Designing a minibinder against a bacterial CoA-binding protein

The target is a bacterial CoA-binding protein, or possibly one domain of it: MEVVAVIGASSDTNRYSYKAMEMLEEYGHTPVPVHPREEVVRGVKVTHNLGDLAGQKIDTVTVYVNPAISDKYEKDLIAVNPKRVIFNPGAENPRLEAALAKNGIQVENACTLVLLRTNQF

The starting binder: DDELYDASDEEIAERHARAVLRAFRRYLRRARRTGRGRDPREIARRFLEGFRLALEANSGISPRDIARATRRMRRHFRRAIREEERDAR

In silico complex, binder last:
């Protein structure tokens, strides 16, 4: 069981990040939705500022936002200091990935839904 | 700005295909290295289902395109299995 921050978590049921919230719950993980404007996703209160999670034990951060947005999370990601950060298809950010790796954070380009479905999460 | 990305249906399917194939090849290498793992063909079916589910999570990709991408992915998995079996000794 992991505590998983979902950057770009959405209440729109047609989004990958919504399905990620659902499947994380289904597979026995604790999702923490992160989004600047959403209030609640799947009954979980949304964290608007990723930096507010610093000091909590976050095992994994999974990224569902484009590089222009994820670049702005660099400082907060380092402060949260998760064991790993997953960049889902379309969210790949080589510059940020390199910066995180330099700070001892594992980075992975993968589809979170597939990792969950195949027991590779 | 809270969207995962704004890409064509074809590009989305290709990006997922690459990520899924990487995960499948990693599974096969780990299974060979540890001597632990399911029948490669059984696990390939699970990876294909996960791939299909991921594409279906995006309402912008048609069922026809998803089916086509899934068929292509199955061929990639078959090739990956043959390559791993050839490398095993």
């Amino acid at each position: 069981m992991e505590v998983v921050a979902v950057i770009g978590a959405s209440s729109d049921t047609n989004r990958y990040s919504y399905k990620a919230m659902e499947m994380l719950e289904e597979y026995g993980h604790t999702p923490v939705p992160v989004h600047p404007r959403e209030e609640v996703v799947r009954g979980v209160k949304v964290t608007h500022n990723l930096g507010d999670l610093a000091g909590q034990k976050i095992d994994t951060v999974t990224v569902y936002v484009n590089p222009a947005i994820s670049d702005k999370y660099e400082k907060d990601l380092i402060a949260v200091n998760p064991k790993r950060v997953i960049f889902n298809p379309g969210a790949e950010n080589p510059r940020l990935e390199a910066a995180l790796a330099k700070n001892g954070i594992q980075v992975e380009n993968a589809c979170t839904l597939v990792l969950l479905r195949t027991n590779q999460f | 700005d809270d969207e995962l990305y704004d890409a064509s249906d074809e590009e989305i399917a290709e990006r997922h295909a690459r990520a899924v194939l990487r995960a499948f090849r990693r599974y096969l290498r780990r299974a060979r290295r540890t001597g632990r793992g399911r029948d490669p063909r059984e696990i390939a079916r699970r990876f294909l289902e996960g791939f299909r589910l991921a594409l279906e999570a995006n309402s912008g990709i048609s069922p026809r395109d998803i089916a086509r991408a899934t068929r292509r992915m199955r061929r990639h998995f078959r090739r990956a299995i043959r390559e791993e079996e050839r490398d095993a000794r």

Every structure described here is a computational estimate, as is every gain, loss or neutral effect.

1. What does F47L do in the binder's second helix? It is predicted to be damaging. F47 rests against target V114 and T118, and with leucine the model cannot place the binder reliably. The smaller side chain may cover this patch less well. The starting design stays.

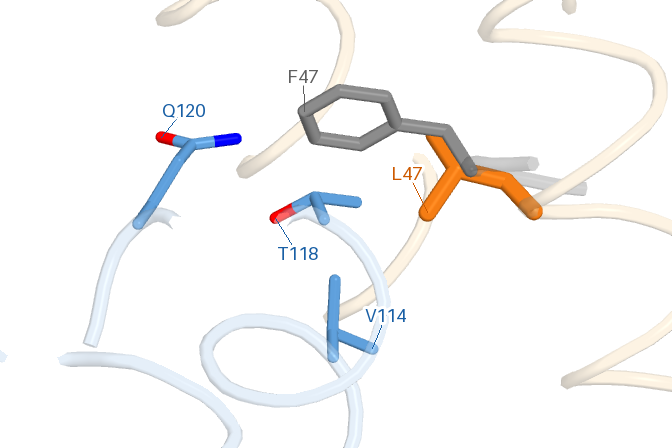
F47L beside target V114, T118 and Q120, with the old side chain in gray, the new in orange and the target's residues in blue. Each close-up shows one of several predicted models, with close polar atoms joined by dashes; the text goes by what most predictions agree on, which may be fewer bonds.

2. How does the binder fare with D1S+A19S+S59P? It is far superior by the score and becomes the best design so far. In the first helix, A19 only grazed the target, whereas S19 lies against target P89 and hydrogen-bonds to the C111 backbone. Loop residue 59 still meets target N14, and residue 1 stays peripheral. Binder L4 also takes over from Y5 at target G90. The new hydrogen bond is a plausible cause, though the three mutations are not tested separately.

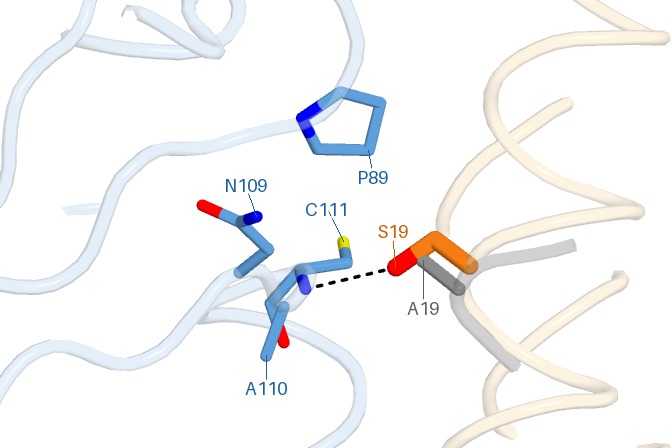
A19S with target P89, N109, A110 and C111.

3. Does L53E, in the second helix, help or hurt? It brings a predicted gain and is kept. Leucine lay against target M23, while glutamate forms a salt bridge with target R117. Pairing with that positive charge appears to be worth more than the hydrophobic contact.

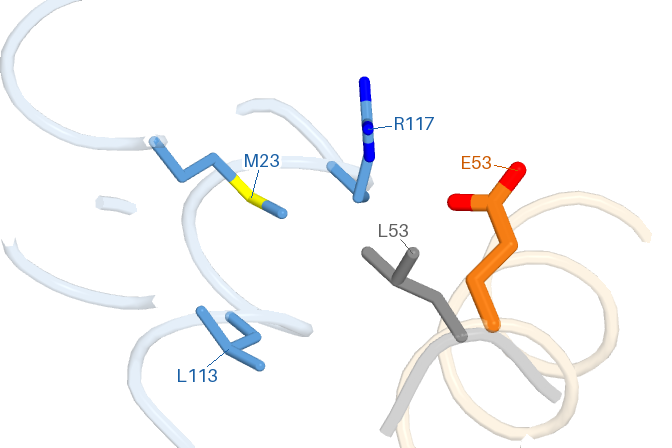
L53E with target M23, L113 and R117.

4. What follows from H16Y in the first helix? The design is much less likely to bind, by the model, and H16 stays. The histidine sits against target Y16, P89 and C111, and the variant has no dependable pose. This version of the binder may struggle to accommodate the larger ring.

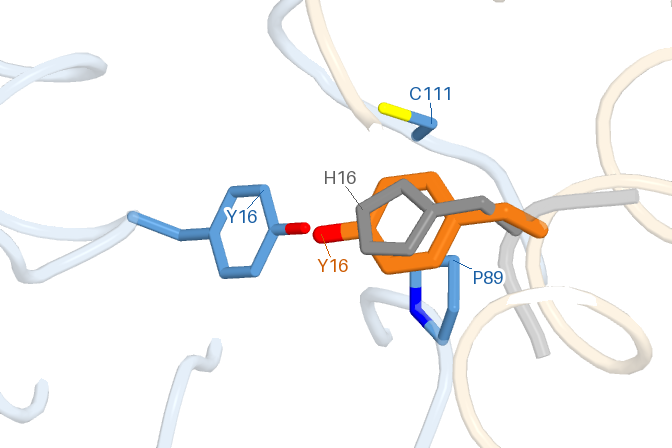
Binder H16Y with target Y16, P89 and C111.

5. What about D2P+L4A in the N-terminal loop? The modelled interaction gets much weaker, so both are dropped. Proline gives up the salt bridge from D2 to target R15. Leucine spanned target Y64, V65, G90 and A91, but alanine reaches only G90. Either loss could matter.

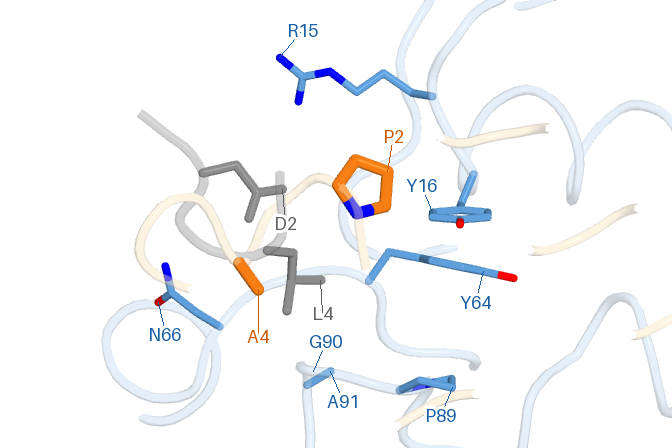
D2P+L4A with target R15, Y64, N66, G90 and A91.

6. How does E53D+P59L compare? It is far inferior by the score and is set aside. The shorter D53 still pairs with target R117, and L59 still touches target N14, so the contacts explain little. A poorer salt-bridge geometry or a loop loosened by losing proline are possibilities.

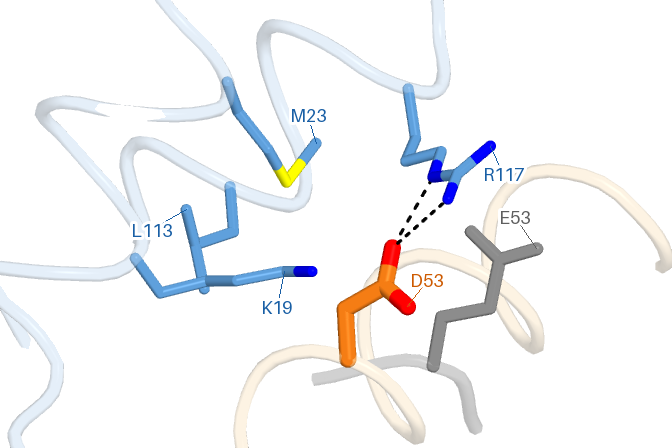
E53D with target K19, M23, L113 and R117.

7. What is the effect of D2R+R46M? The result is a predicted loss, and neither is kept. Reversing the charge at position 2 removes the salt bridge to target R15. In the second helix, M46 settles against target T118, which R46 only brushed, but that contact does not secure a gain for the pair.

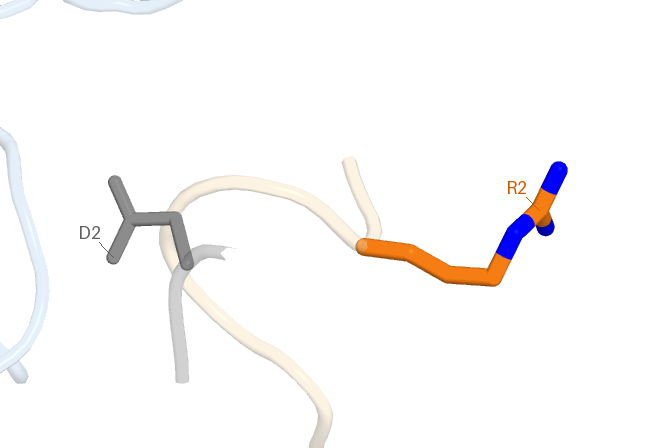
D2R, with the old binder laid onto the new pose and no target residue near enough to draw.

8. Where does L4Y lead? It is predicted to be very damaging, so leucine stays. Tyrosine keeps the contacts with target Y64, V65 and G90, loses A91, and adds packing and a backbone hydrogen bond at P89. The site probably suits leucine's branched shape better than a long, flat ring, even one offering a hydrogen bond.

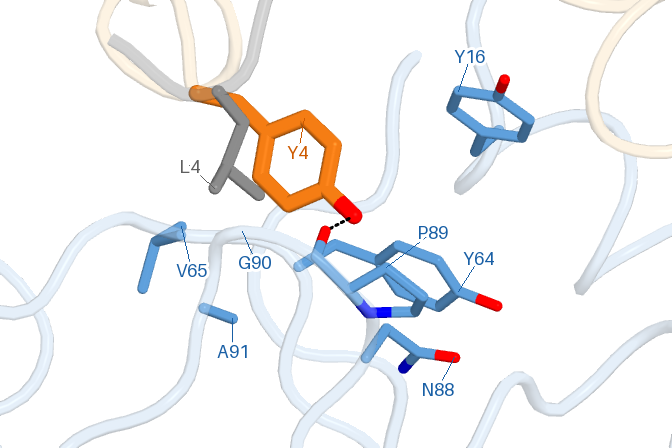
L4Y with target Y64, V65, P89, G90 and A91.

9. What happens with R15L+I43H+A57E? A large predicted loss rules out the set. Binder L15 lies on target P89 and G90 as arginine did, and H43 hardly reaches target Q120. E57 gains salt bridges to target K19 and R117 but loses alanine's contact with target Y16. Added charge pairs evidently do not guarantee a gain, though no single mutation can be blamed.

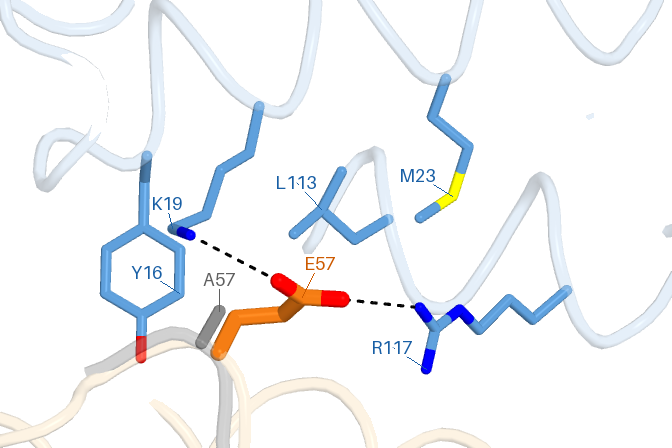
A57E with target Y16, K19, M23, L113 and R117.

10. How is R15F+F51Y+N58F received? By the model, it is far less likely to bind, and it is discarded. Binder R15 lay on target P89 and G90, F51 skimmed target V114, and N58 met target Y16. The variant cannot be positioned with confidence, which leaves the culprit unclear.

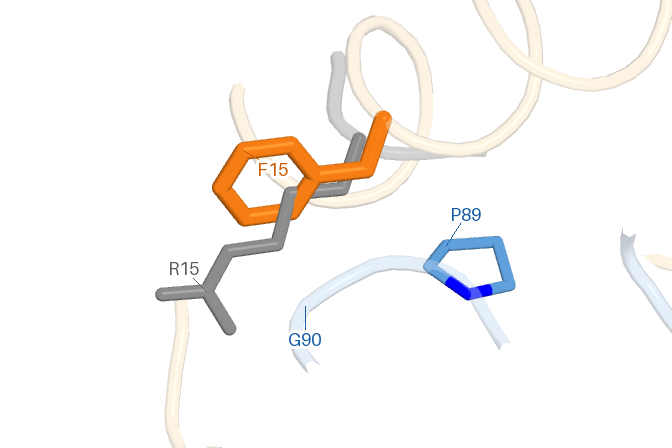
Binder R15F with target P89 and G90.

11. What does V20A+R22Y+A57M change? It is predicted to be tolerated, with no clear gain, and is not adopted. A20 loses valine's contact with target V114, and Y22 exchanges a salt bridge to target E92 for packing on N109. M57 keeps target Y16 and K19 and extends to L113. Gains and losses may cancel.

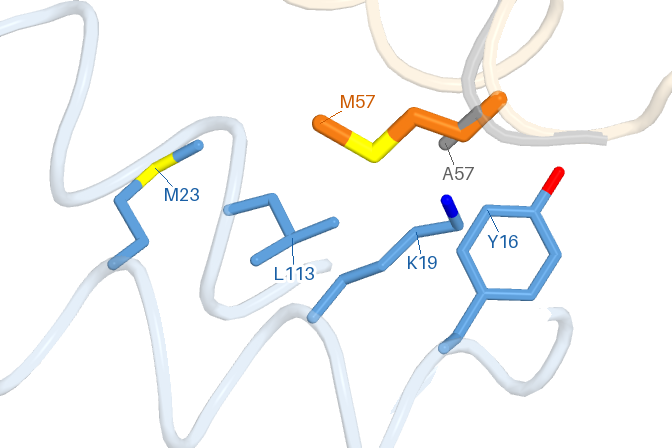
A57M with target Y16, K19, M23 and L113.

12. What comes of S1Q+D2E at the N-terminus? The modelled interaction stays about the same, and the best design so far stands. Residue 1 remains marginal, while the acid at position 2 switches its salt bridge from target R15 to R37. This end seems free to choose between positive partners.

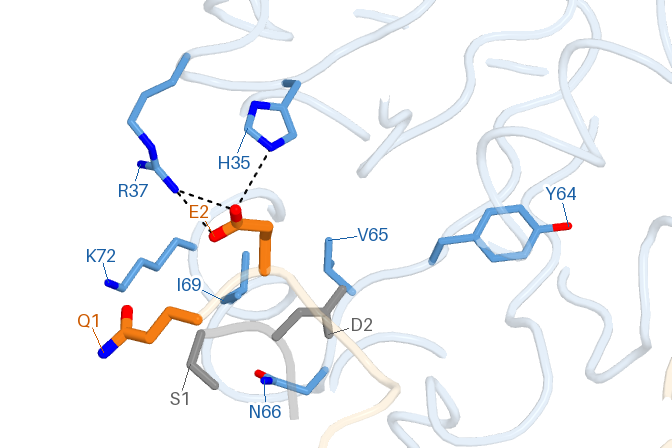
S1Q+D2E with target R37, N66 and I69.

13. How does S19K+E53Q+A54D perform? It is far inferior by the score and is rejected. No reliable pose remains. Lysine removes the serine hydroxyl near the target's C111 backbone, glutamine removes the charge facing target R117, and aspartate adds charge where the A54 backbone hydrogen-bonds to target Y16. Any of these could be responsible.

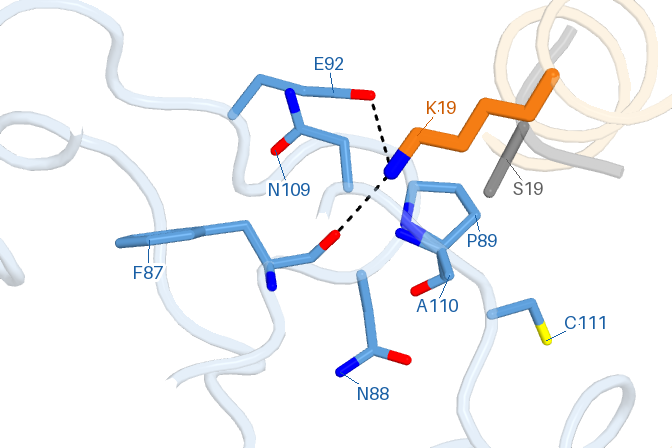
S19K with target P89, E92, N109, A110 and C111.

14. What does A57V do in the second helix? It is predicted to be advantageous and carries forward. Valine touches the same target residues as alanine, Y16 and K19. Its extra methyl groups probably fit more snugly against the tyrosine ring and the carbon chain of the lysine.

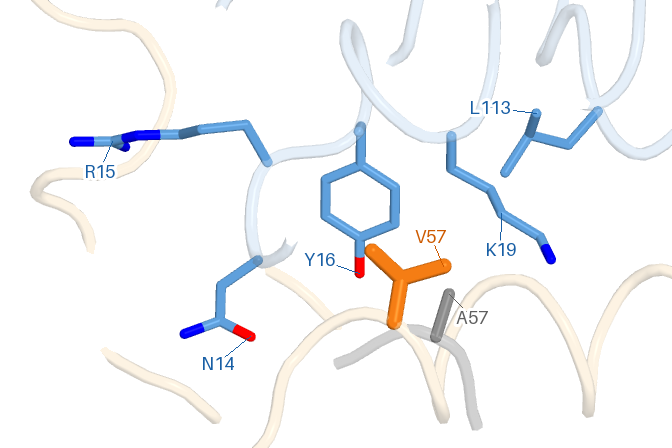
A57V with target Y16, K19 and L113.

15. And what of G50A+N58P? The modelled interaction gets stronger, and both join the best design so far. A50 packs against target V114 and R117, which glycine scarcely reached. In the loop, P58 rests on target Y16, where asparagine had only a glancing contact. Alanine also favors helices and proline stiffens loops, so either mutation could contribute.

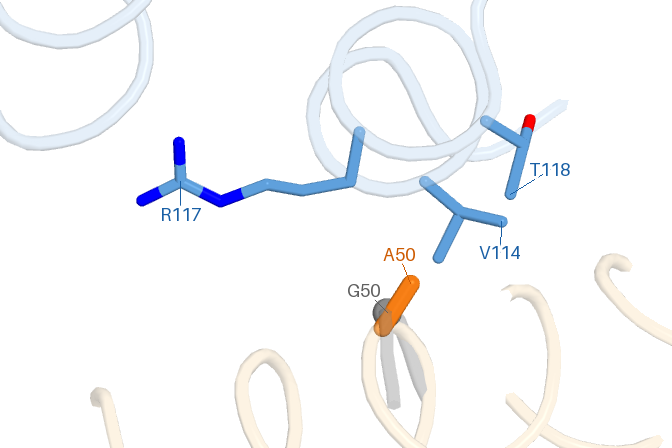
G50A with target V114, R117 and T118.

16. How does A54V turn out in the second helix? The predicted loss is large, and alanine stays. Valine keeps the backbone hydrogen bond to target Y16 and adds packing on Y16, C111 and L113. However, binder A50 loses target V114 and R117, and binder Y27 loses target Q120. The added bulk probably pries the helices away from their seat.

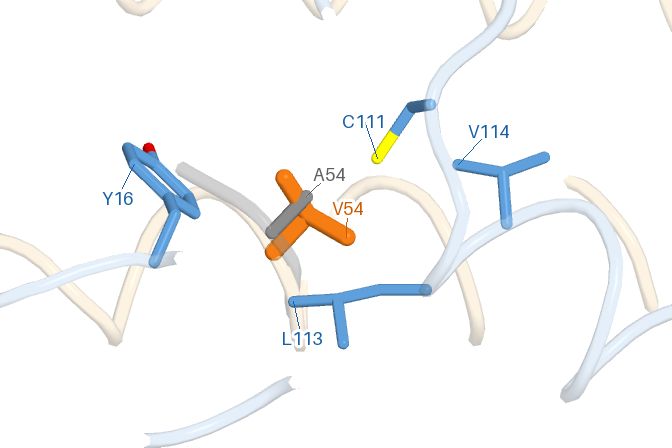
A54V with target Y16, C111, L113 and V114.

17. Does P40A, early in the second helix, make a difference? It is predicted to be neutral, and proline is retained. Neither side chain makes lasting contact with the target, which fits the lack of change.

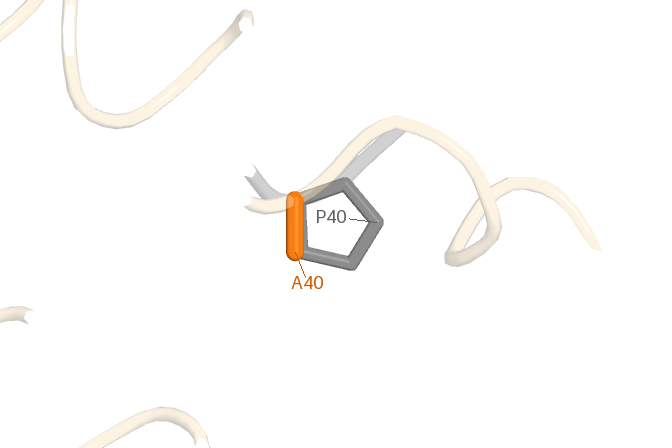
P40A, with no target residue close enough to be shown.

18. What results from E3Q+Y5K+F47L? The binder is much less likely to bind, by the model, so none is kept. E3 touched target N66, Y5 lay against target R15 and Y16 with a hydrogen bond to the Y16 backbone, and F47 covered target V114, T118 and Q120. The variant has no trustworthy pose. F47L was a predicted loss alone in round 1, so the loop mutations need not be the cause.

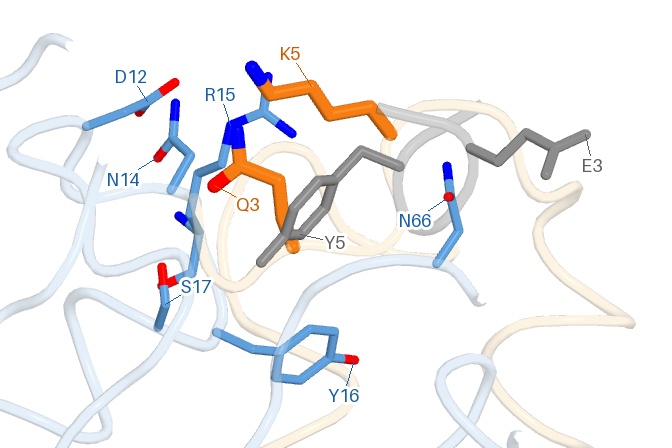
E3Q+Y5K with target R15, Y16 and N66, the variant laid onto the earlier design's pose.

19. How does H16Y fare in the present binder? It is predicted to be tolerated, without a gain, so histidine stays. Tyrosine meets target Y16, P89 and C111 just as histidine does. The same mutation caused a large predicted loss in round 4. Since then the binder has acquired A57V, G50A and N58P, which may steady it enough to accept the larger ring.

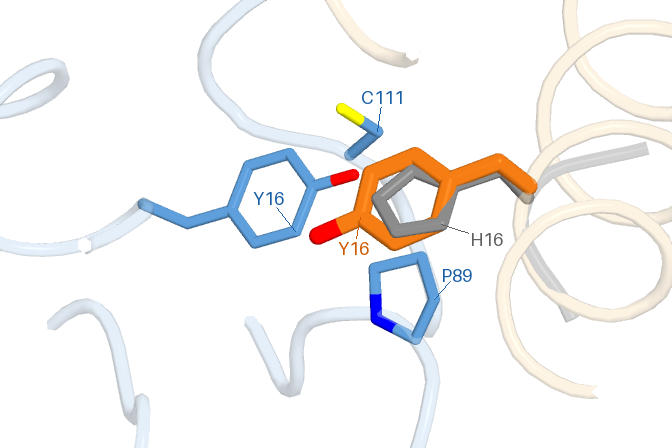
Binder H16Y with target Y16, P89 and C111.

The best design overall comes from round 15 and carries D1S+A19S+G50A+L53E+A57V+N58P+S59P. It is far superior to the start by the score, and its interface is modelled with confidence: SDELYDASDEEIAERHARSVLRAFRRYLRRARRTGRGRDPREIARRFLEAFREALEVPPGISPRDIARATRRMRRHFRRAIREEERDAR

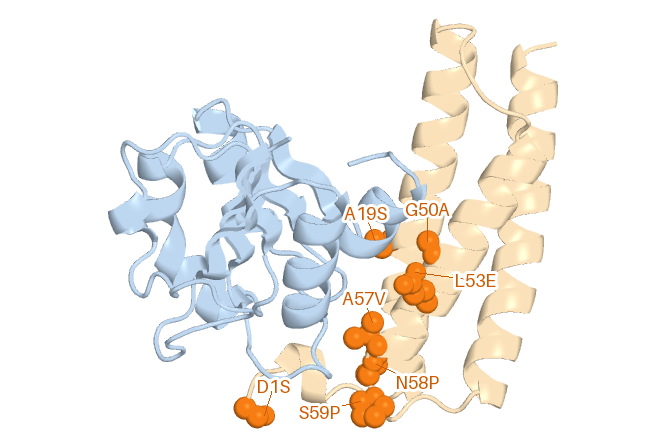
The whole final complex, with the target in pale blue, the binder in pale orange and side chains that differ from the start as orange spheres.

The predictions favor a binder that closely surrounds target Y16, here using Y5, I12, H16, A54, V57 and P58. Position 57 suits a compact hydrophobic side chain, while 54 should stay small. Histidine is the safer choice at 16, since tolerance of tyrosine depends on the rest of the binder.

On either side, the model prefers leucine at 4 against target Y64, V65, G90 and A91, phenylalanine at 47 over target V114 and T118, and glutamate at 53 facing target R117. Serine at 19 by the target's C111 backbone, alanine at 50 and prolines at 58 and 59 belong to the favored design too, although each arrived with other mutations. Binder R22, R26 and R30 supply polar contacts to target N109, E108 and Q120.

The clearest things to avoid, by these predictions, are tyrosine at 4, valine at 54 and leucine at 47. The first two create new contacts and still bring large predicted losses, so a side chain's fit appears to matter more than how much of the target it touches.